The target is the sulfurtransferase TusA from Hyphomicrobiales.

Target sequence: MTAPDTSEPGQHLDLRGLKCPLPVLRSRKALTELKPGTVLVVEASDPMSVIDIPHMCNEDGHTLLAQDKTGDSLRFTIRRGAQKNEG

Starting minibinder: SSDYEGWTQEEAEREFRKMYGDEDAYERQVLKVLEEKGEKADEFIEEVLEAASGVQREVAERAVKKYRAR

Predicted starting complex, target first:
Amino acid sequence: MTAPDTSEPGQHLDLRGLKCPLPVLRSRKALTELKPGTVLVVEASDPMSVIDIPHMCNEDGHTLLAQDKTGDSLRFTIRRGAQKNEG
Amino acid sequence: SSDYEGWTQEEAEREFRKMYGDEDAYERQVLKVLEEKGEKADEFIEEVLEAASGVQREVAERAVKKYRAR
């Protein structure tokens, strides 16, 4: 039985109330500090996040696992990719 | 407490512009989202233009203009 654990449970960032570009910049920084495979859950309320966060995931090679809306709250579930450090 | 936190809005916008470097790619992402919204695109445009300011608003307006010119 082997478990190459990405066992860091998801980190949560509550970025509600922050205006663009802060939600995406904070999310990007947090993802660079996690090990590949770690899940980050981001909550945001700025509608620009619907554009910015998927864009960042595509640029940086992360996987957007889920995107949900509850009222005015947006939630993004992101898996940190195996991104190379510099590109 | 100020060593590693506390971006002002101006500092955040400056960092965003550096990461933004390829405005065409960001504009294409806006267009993609508008196309996905379909008939609800106009409602989304209103939300975005009310929420956006500065550079993000300028790029969003360009994308909206391009979307509607199609």

All structures and binding outcomes here are computed predictions, and none has been checked by experiment.

If the Glu13→Asp + Ala25→Lys variant of the binder were made, would it lose grip on the target?

No, its predicted grip stays about the same, so the starting design remains the template, the running best on which each round builds. Asp13 gives up a faint contact with target Pro21, and Lys25, like the alanine, only grazes target His55 and Glu59. Binder Phe16 also slips off target Val24.

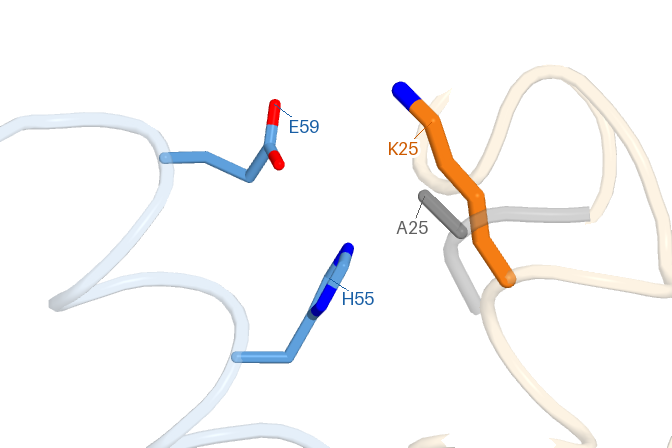
Ala25→Lys is shown with the old side chain in gray, the new one in orange, and target His55 and Glu59 in blue. Here and below, any dashes link polar atoms that lie close in one sampled model; only those that persist from model to model count as bonds in the text.

How would you describe the impact of Gln29→Phe on binding?

Negative, according to the prediction. Both side chains lie against target Ile51 and His55 from the binder's second helix, so the contacts do not explain the drop. The rigid ring may fit less comfortably than a flexible, polar glutamine.

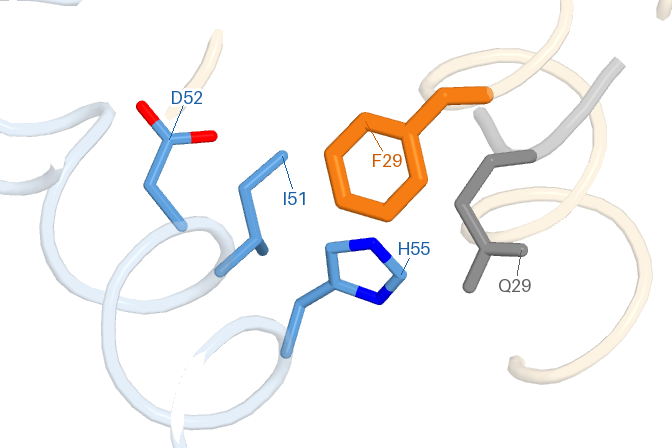
Gln29→Phe appears beside target Ile51, Asp52 and His55, with the old binder laid onto the new pose.

Does the Met19→Gly + Ala25→Glu variant bind better or worse than the template?

Far worse; predicted binding drops and no reliable complex emerges. Glycine removes the first-helix side chain that rests on target Leu25 and Arg28, and may destabilize that helix. Glu25 would also bring a negative charge near target Glu59. Either change could be responsible.

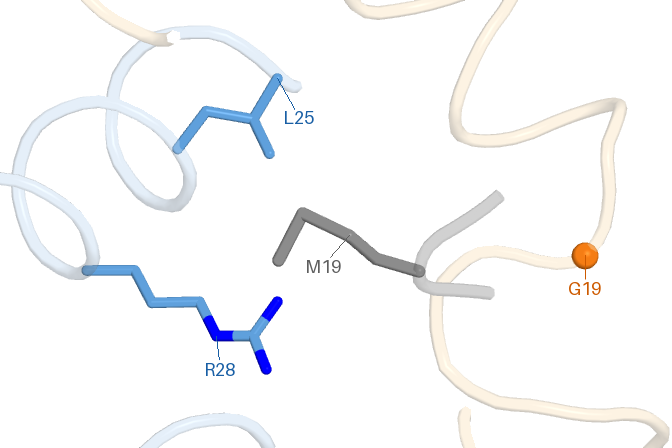
Met19→Gly is shown near target Leu25 and Arg28, with the variant laid onto the earlier design's pose.

Could Ala25→Ser + Gln56→Ser give the binder a tighter hold?

No, the modelled hold stays similar, and the template is kept. Ser25 turns slight contacts with target His55 and Glu59 into hydrogen bonds, while the short Ser56 in the fourth helix only brushes target Cys20, where glutamine packed, and Met48. The gain and loss may cancel, or both may be minor.

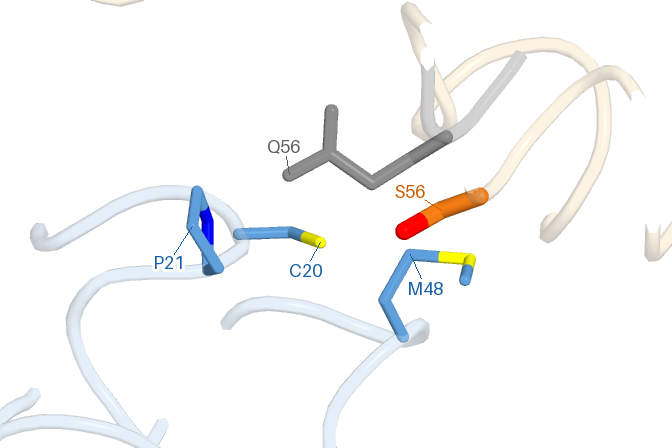
Gln56→Ser is drawn with target Cys20, Pro21 and Met48.

In the computational model, does Val33→His + Phe44→Ile tighten or loosen the complex?

It loosens the complex greatly, leaving the binder's placement uncertain. In the template, Phe44 on the third helix covers target Val50 and Ile51, with Val33 at their edge. Shrinking one and making the other polar probably spoils this hydrophobic patch, though their shares cannot be separated.

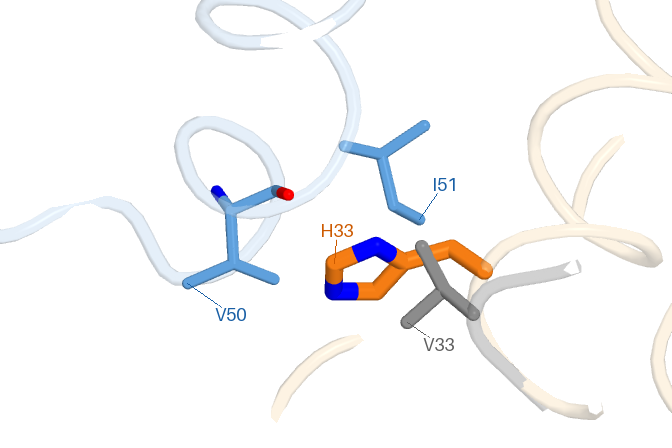
Val33→His is drawn with target Val50 and Ile51.

How is the thermodynamic favourability of binding affected by Gln56→Met?

It is predicted to be about the same, and the substitution is not kept. Methionine sits against Cys20, in a target loop, just as glutamine does. Together with the serine result, this suggests that binder position 56 does not depend on its amide.

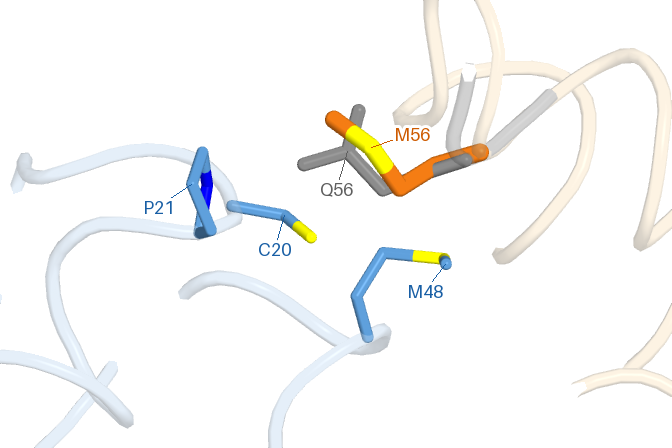
Gln56→Met appears alongside target Cys20, Pro21 and Met48.

Would a Gln29→Leu + Lys37→Tyr variant lose grip on the target?

Yes, its predicted grip loosens sharply, and no dependable binding arrangement remains. Binder Lys37 has no stable target contact, whereas Gln29 lies on target Ile51 and His55. Position 29 is the likelier cause, since hydrophobic phenylalanine also fared poorly there, but Tyr37 may contribute.

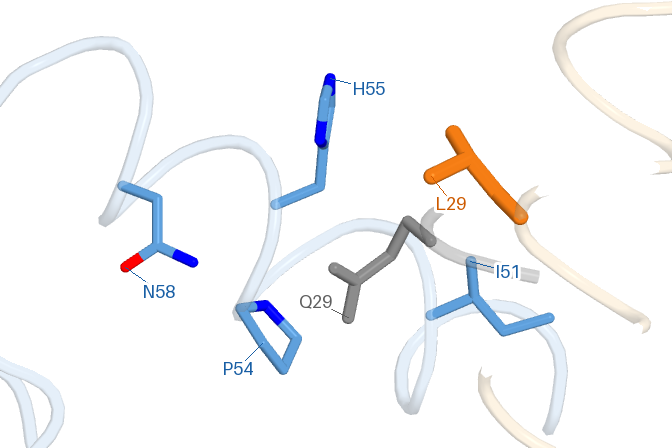
Gln29→Leu is shown with target Ile51, Pro54, His55 and Asn58.

What impact does Val33→Leu + Phe44→Ser have on binding?

Strongly negative in the model, which cannot settle on a bound position. Leucine keeps position 33 hydrophobic, but small, polar serine can hardly cover target Val50 and Ile51 as phenylalanine does. Both rounds that remove binder Phe44 point to its importance, although both also change Val33.

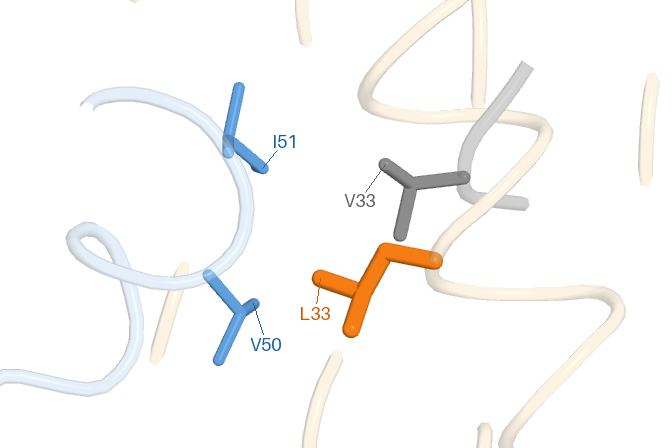
Val33→Leu appears beside target Val50 and Ile51.

Would Met19→Leu + Val33→Trp bind better or worse than the template?

Worse; predicted binding drops despite new contacts. Leu19 trades target Leu25 and Arg28 for Val24, His55, Met56 and Glu59, with a backbone hydrogen bond to His55. Trp33 presses on target Val50 and Ile51, which valine only skimmed. Binder Glu5 and Tyr20 reach target Arg26 and Asp52 respectively, but binder Tyr26 leaves target Ile51, so the rearrangement may cost more than it gains.

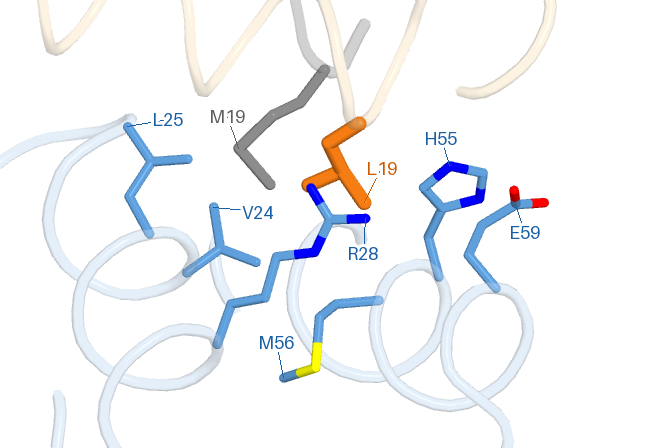
Met19→Leu is drawn among target Val24, Leu25, Arg28, His55, Met56 and Glu59.

Could Glu13→Asp + Val30→Lys tighten the binder's hold?

No, the computed hold is much looser, with no trustworthy docking. Asp13 was tolerated in the first round, so suspicion falls on Lys30. It replaces a compact second-helix valine resting on target Ile51 with a long, charged side chain that would be costly to bury.

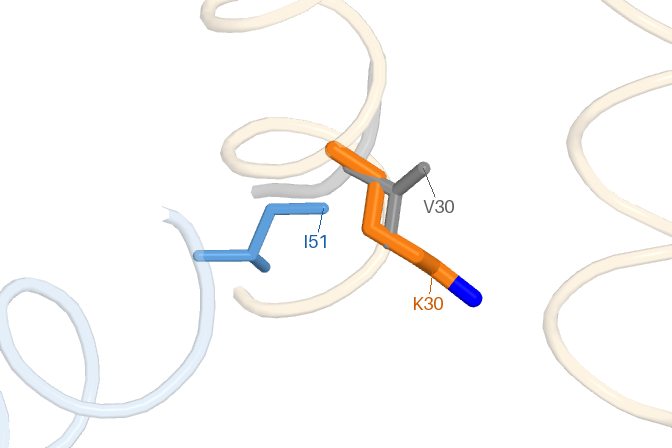
Val30→Lys is shown next to target Ile51.

In the model, does Tyr26→Asn tighten or loosen the complex?

It loosens it severely, and the binder has no convincing placement. Binder Tyr26 lays its ring against target Ile51 and His55 and hydrogen-bonds to Asp52. Asparagine can form hydrogen bonds too, but probably lacks the reach and surface to do both jobs.

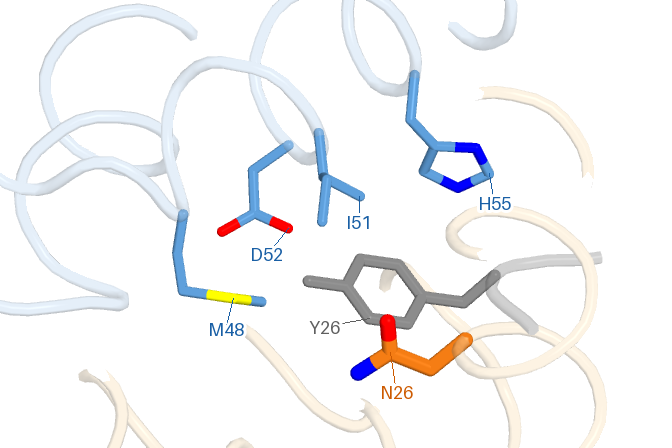
Tyr26→Asn is drawn with target Met48, Ile51, Asp52 and His55.

How does Ser2→Pro + Ala63→Val affect the favourability of binding?

It goes up in the prediction, and this variant becomes the template. Neither position makes a lasting target contact before or after, so the contacts offer no explanation. Proline might stiffen the binder's opening loop, or valine might improve packing around its fourth helix.

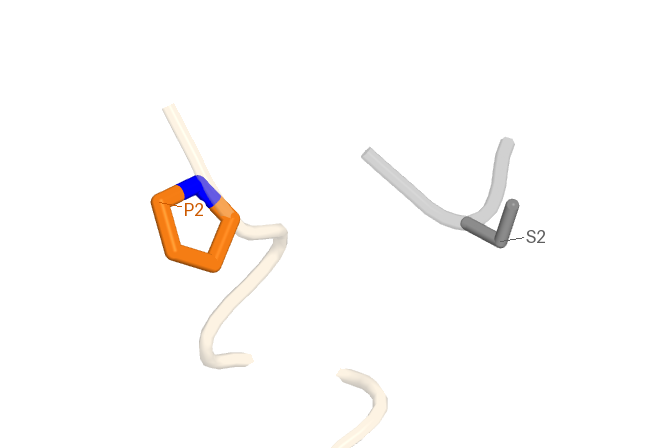
Ser2→Pro is shown with the old binder laid onto the new pose and no target residue near enough to draw.

If Ala12→Pro + Val30→Lys were made, would the binder lose grip?

Yes, its modelled grip loosens drastically, leaving no clear bound state. In the template, Ala12 meets target Pro21 and Leu22, and Val30 meets target Ile51. Proline could distort the first helix, but Lys30 has already accompanied a similar collapse, so proline's own effect is unknown.

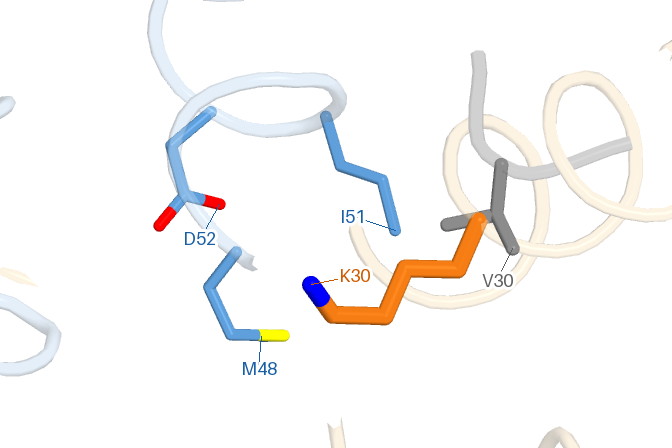
Val30→Lys appears with target Met48, Ile51 and Asp52.

How would you describe the impact of Tyr26→Asn on the current template?

Strongly negative for predicted binding, again without a reliable complex. The template's Pro2 and Val63 apparently cannot make up for losing the tyrosine's packing against target Ile51 and His55 and its hydrogen bond to Asp52.

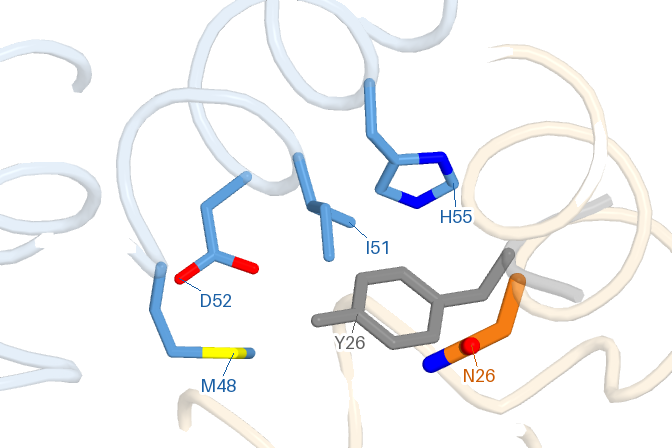
Tyr26→Asn is shown beside target Met48, Ile51, Asp52 and His55.

Does the Val30→Leu variant bind better or worse than the template?

Far worse; computed binding drops steeply. Leucine still contacts target Ile51, but binder Tyr26 loses target Asp52 and His55, and binder Val33 loses Ile51. Binder Tyr20 picks up a hydrogen bond to Asp52 instead. Even a slightly larger hydrophobic residue seems to push its neighbours out of place.

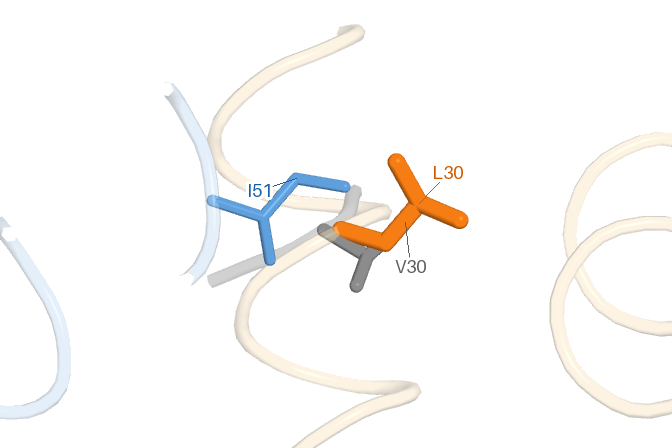
Val30→Leu is drawn beside target Ile51.

Could Tyr20→Met give the binder a tighter hold?

Yes, the predicted hold is tighter, and Met20 joins the template. The tyrosine has no consistent target contact, while methionine at this first-helix position makes a backbone hydrogen bond with target His55. Binder Glu47 also gains a salt bridge to target Lys69. The slimmer, more flexible side chain may let the helix settle closer.

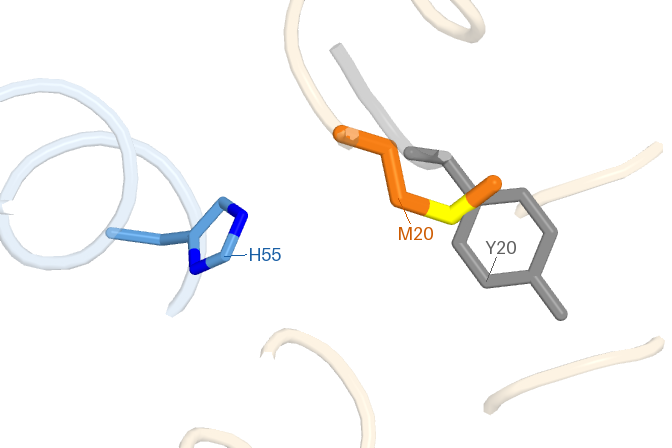
Tyr20→Met is shown with target His55.

Does Asp3→Glu + Val30→Ser tighten or loosen the modelled complex?

It loosens it. Binder loop position 3 merely shifts a glancing contact from target Lys29 to Leu22. Ser30 still meets target Ile51, but probably suits that hydrophobic side chain less well than valine. Binder Gln56 also loses target Met48, while binder Met19 and Val48 gain target Asp52 and Pro47 respectively, so the cause is not isolated.

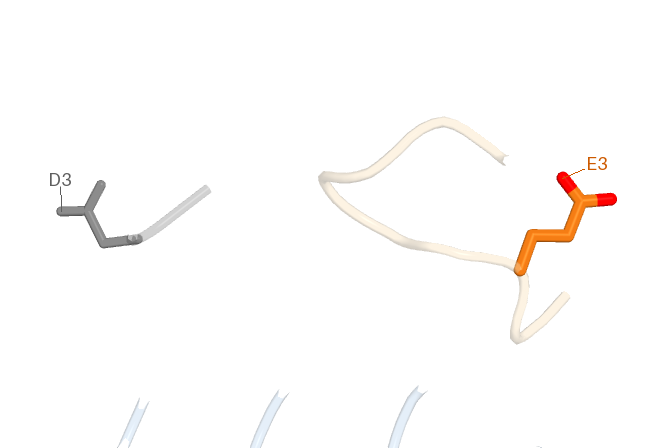
Asp3→Glu appears with the old binder laid onto the new pose and no target residue close enough to show.

How is the thermodynamic favourability of binding affected by Tyr26→His?

It is predicted to go down a long way. Histidine keeps the contact with target His55 but loses Ile51 and the hydrogen bond to Asp52. Elsewhere, binder Ala12 leaves target Pro21 and binder Val48 gains target Pro47. Like asparagine, the smaller ring seems unable to span the site that tyrosine fills.

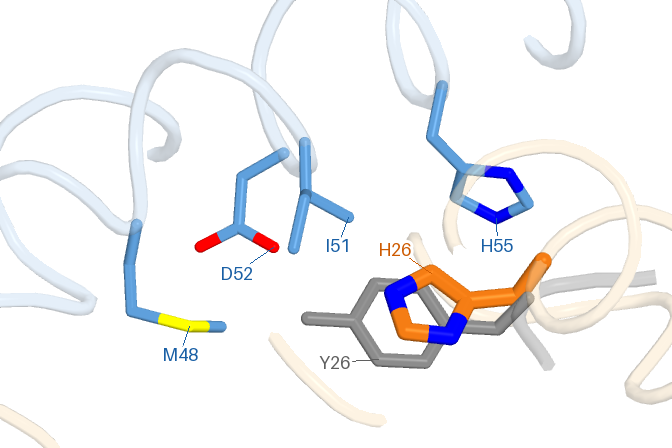
Tyr26→His is drawn among target Met48, Ile51, Asp52 and His55.

If the Ala12→Leu + Ala25→Lys variant were made, would it lose grip?

No, its predicted grip tightens, and both substitutions are kept. Leu12 reaches target Leu22 as well as Pro21, and Lys25 turns a faint contact with target Glu59 into a salt bridge. Binder Asp3 and Tyr4 gain target Arg26 and Leu22 respectively, while binder Trp7 leaves target Leu22 and Leu25, and binder Gln29 leaves target His55. Added hydrophobic cover and charge pairing may both help, though Lys25 brought no salt bridge or evident gain in the first round.

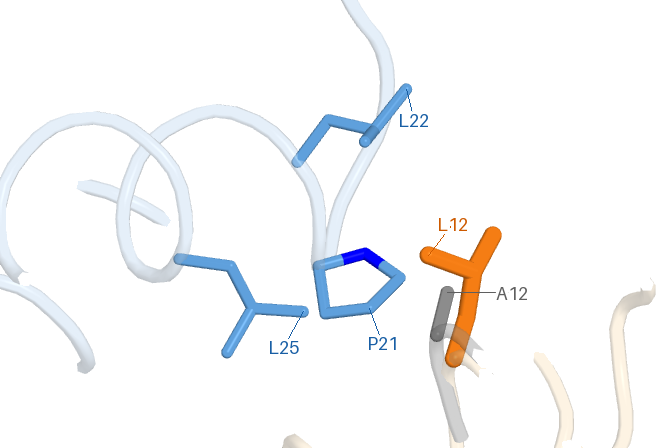
Ala12→Leu is shown with target Pro21, Leu22 and Leu25.

Which design comes out best overall?

It is the one carrying Ser2→Pro + Ala12→Leu + Tyr20→Met + Ala25→Lys + Ala63→Val. It is predicted to bind far better than the start, with a confidently modelled interface.

Its sequence: SPDYEGWTQEELEREFRKMMGDEDKYERQVLKVLEEKGEKADEFIEEVLEAASGVQREVAERVVKKYRAR

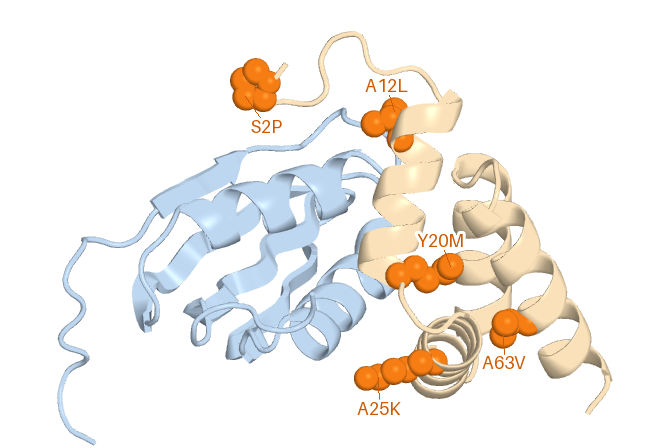
The final complex shows the target in pale blue and the binder in pale orange, with side chains that differ from the start as orange spheres.

What does this target want from a binder?

The predictions favour a closely fitted hydrophobic patch around target Ile51. On the binder, that means tyrosine at 26 to span target Ile51, Asp52 and His55, compact valine at 30, and glutamine at 29. Paired substitutions also suggest keeping a large aromatic at 44 over target Val50 and Ile51, and methionine at 19 near target Arg28.

Around that centre, they favour methionine at binder position 20, and leucine at 12 against target Pro21 and Leu22 together with lysine at 25 opposite target Glu59. Binder Pro2 and Val63 help as a pair without steady target contact, and position 56 is tolerant.

They disfavour shorter side chains at binder position 26, larger, polar or charged ones at 30, and bulky hydrophobic ones at 29. Extra contacts seem to be a poor trade when they displace binder Tyr26.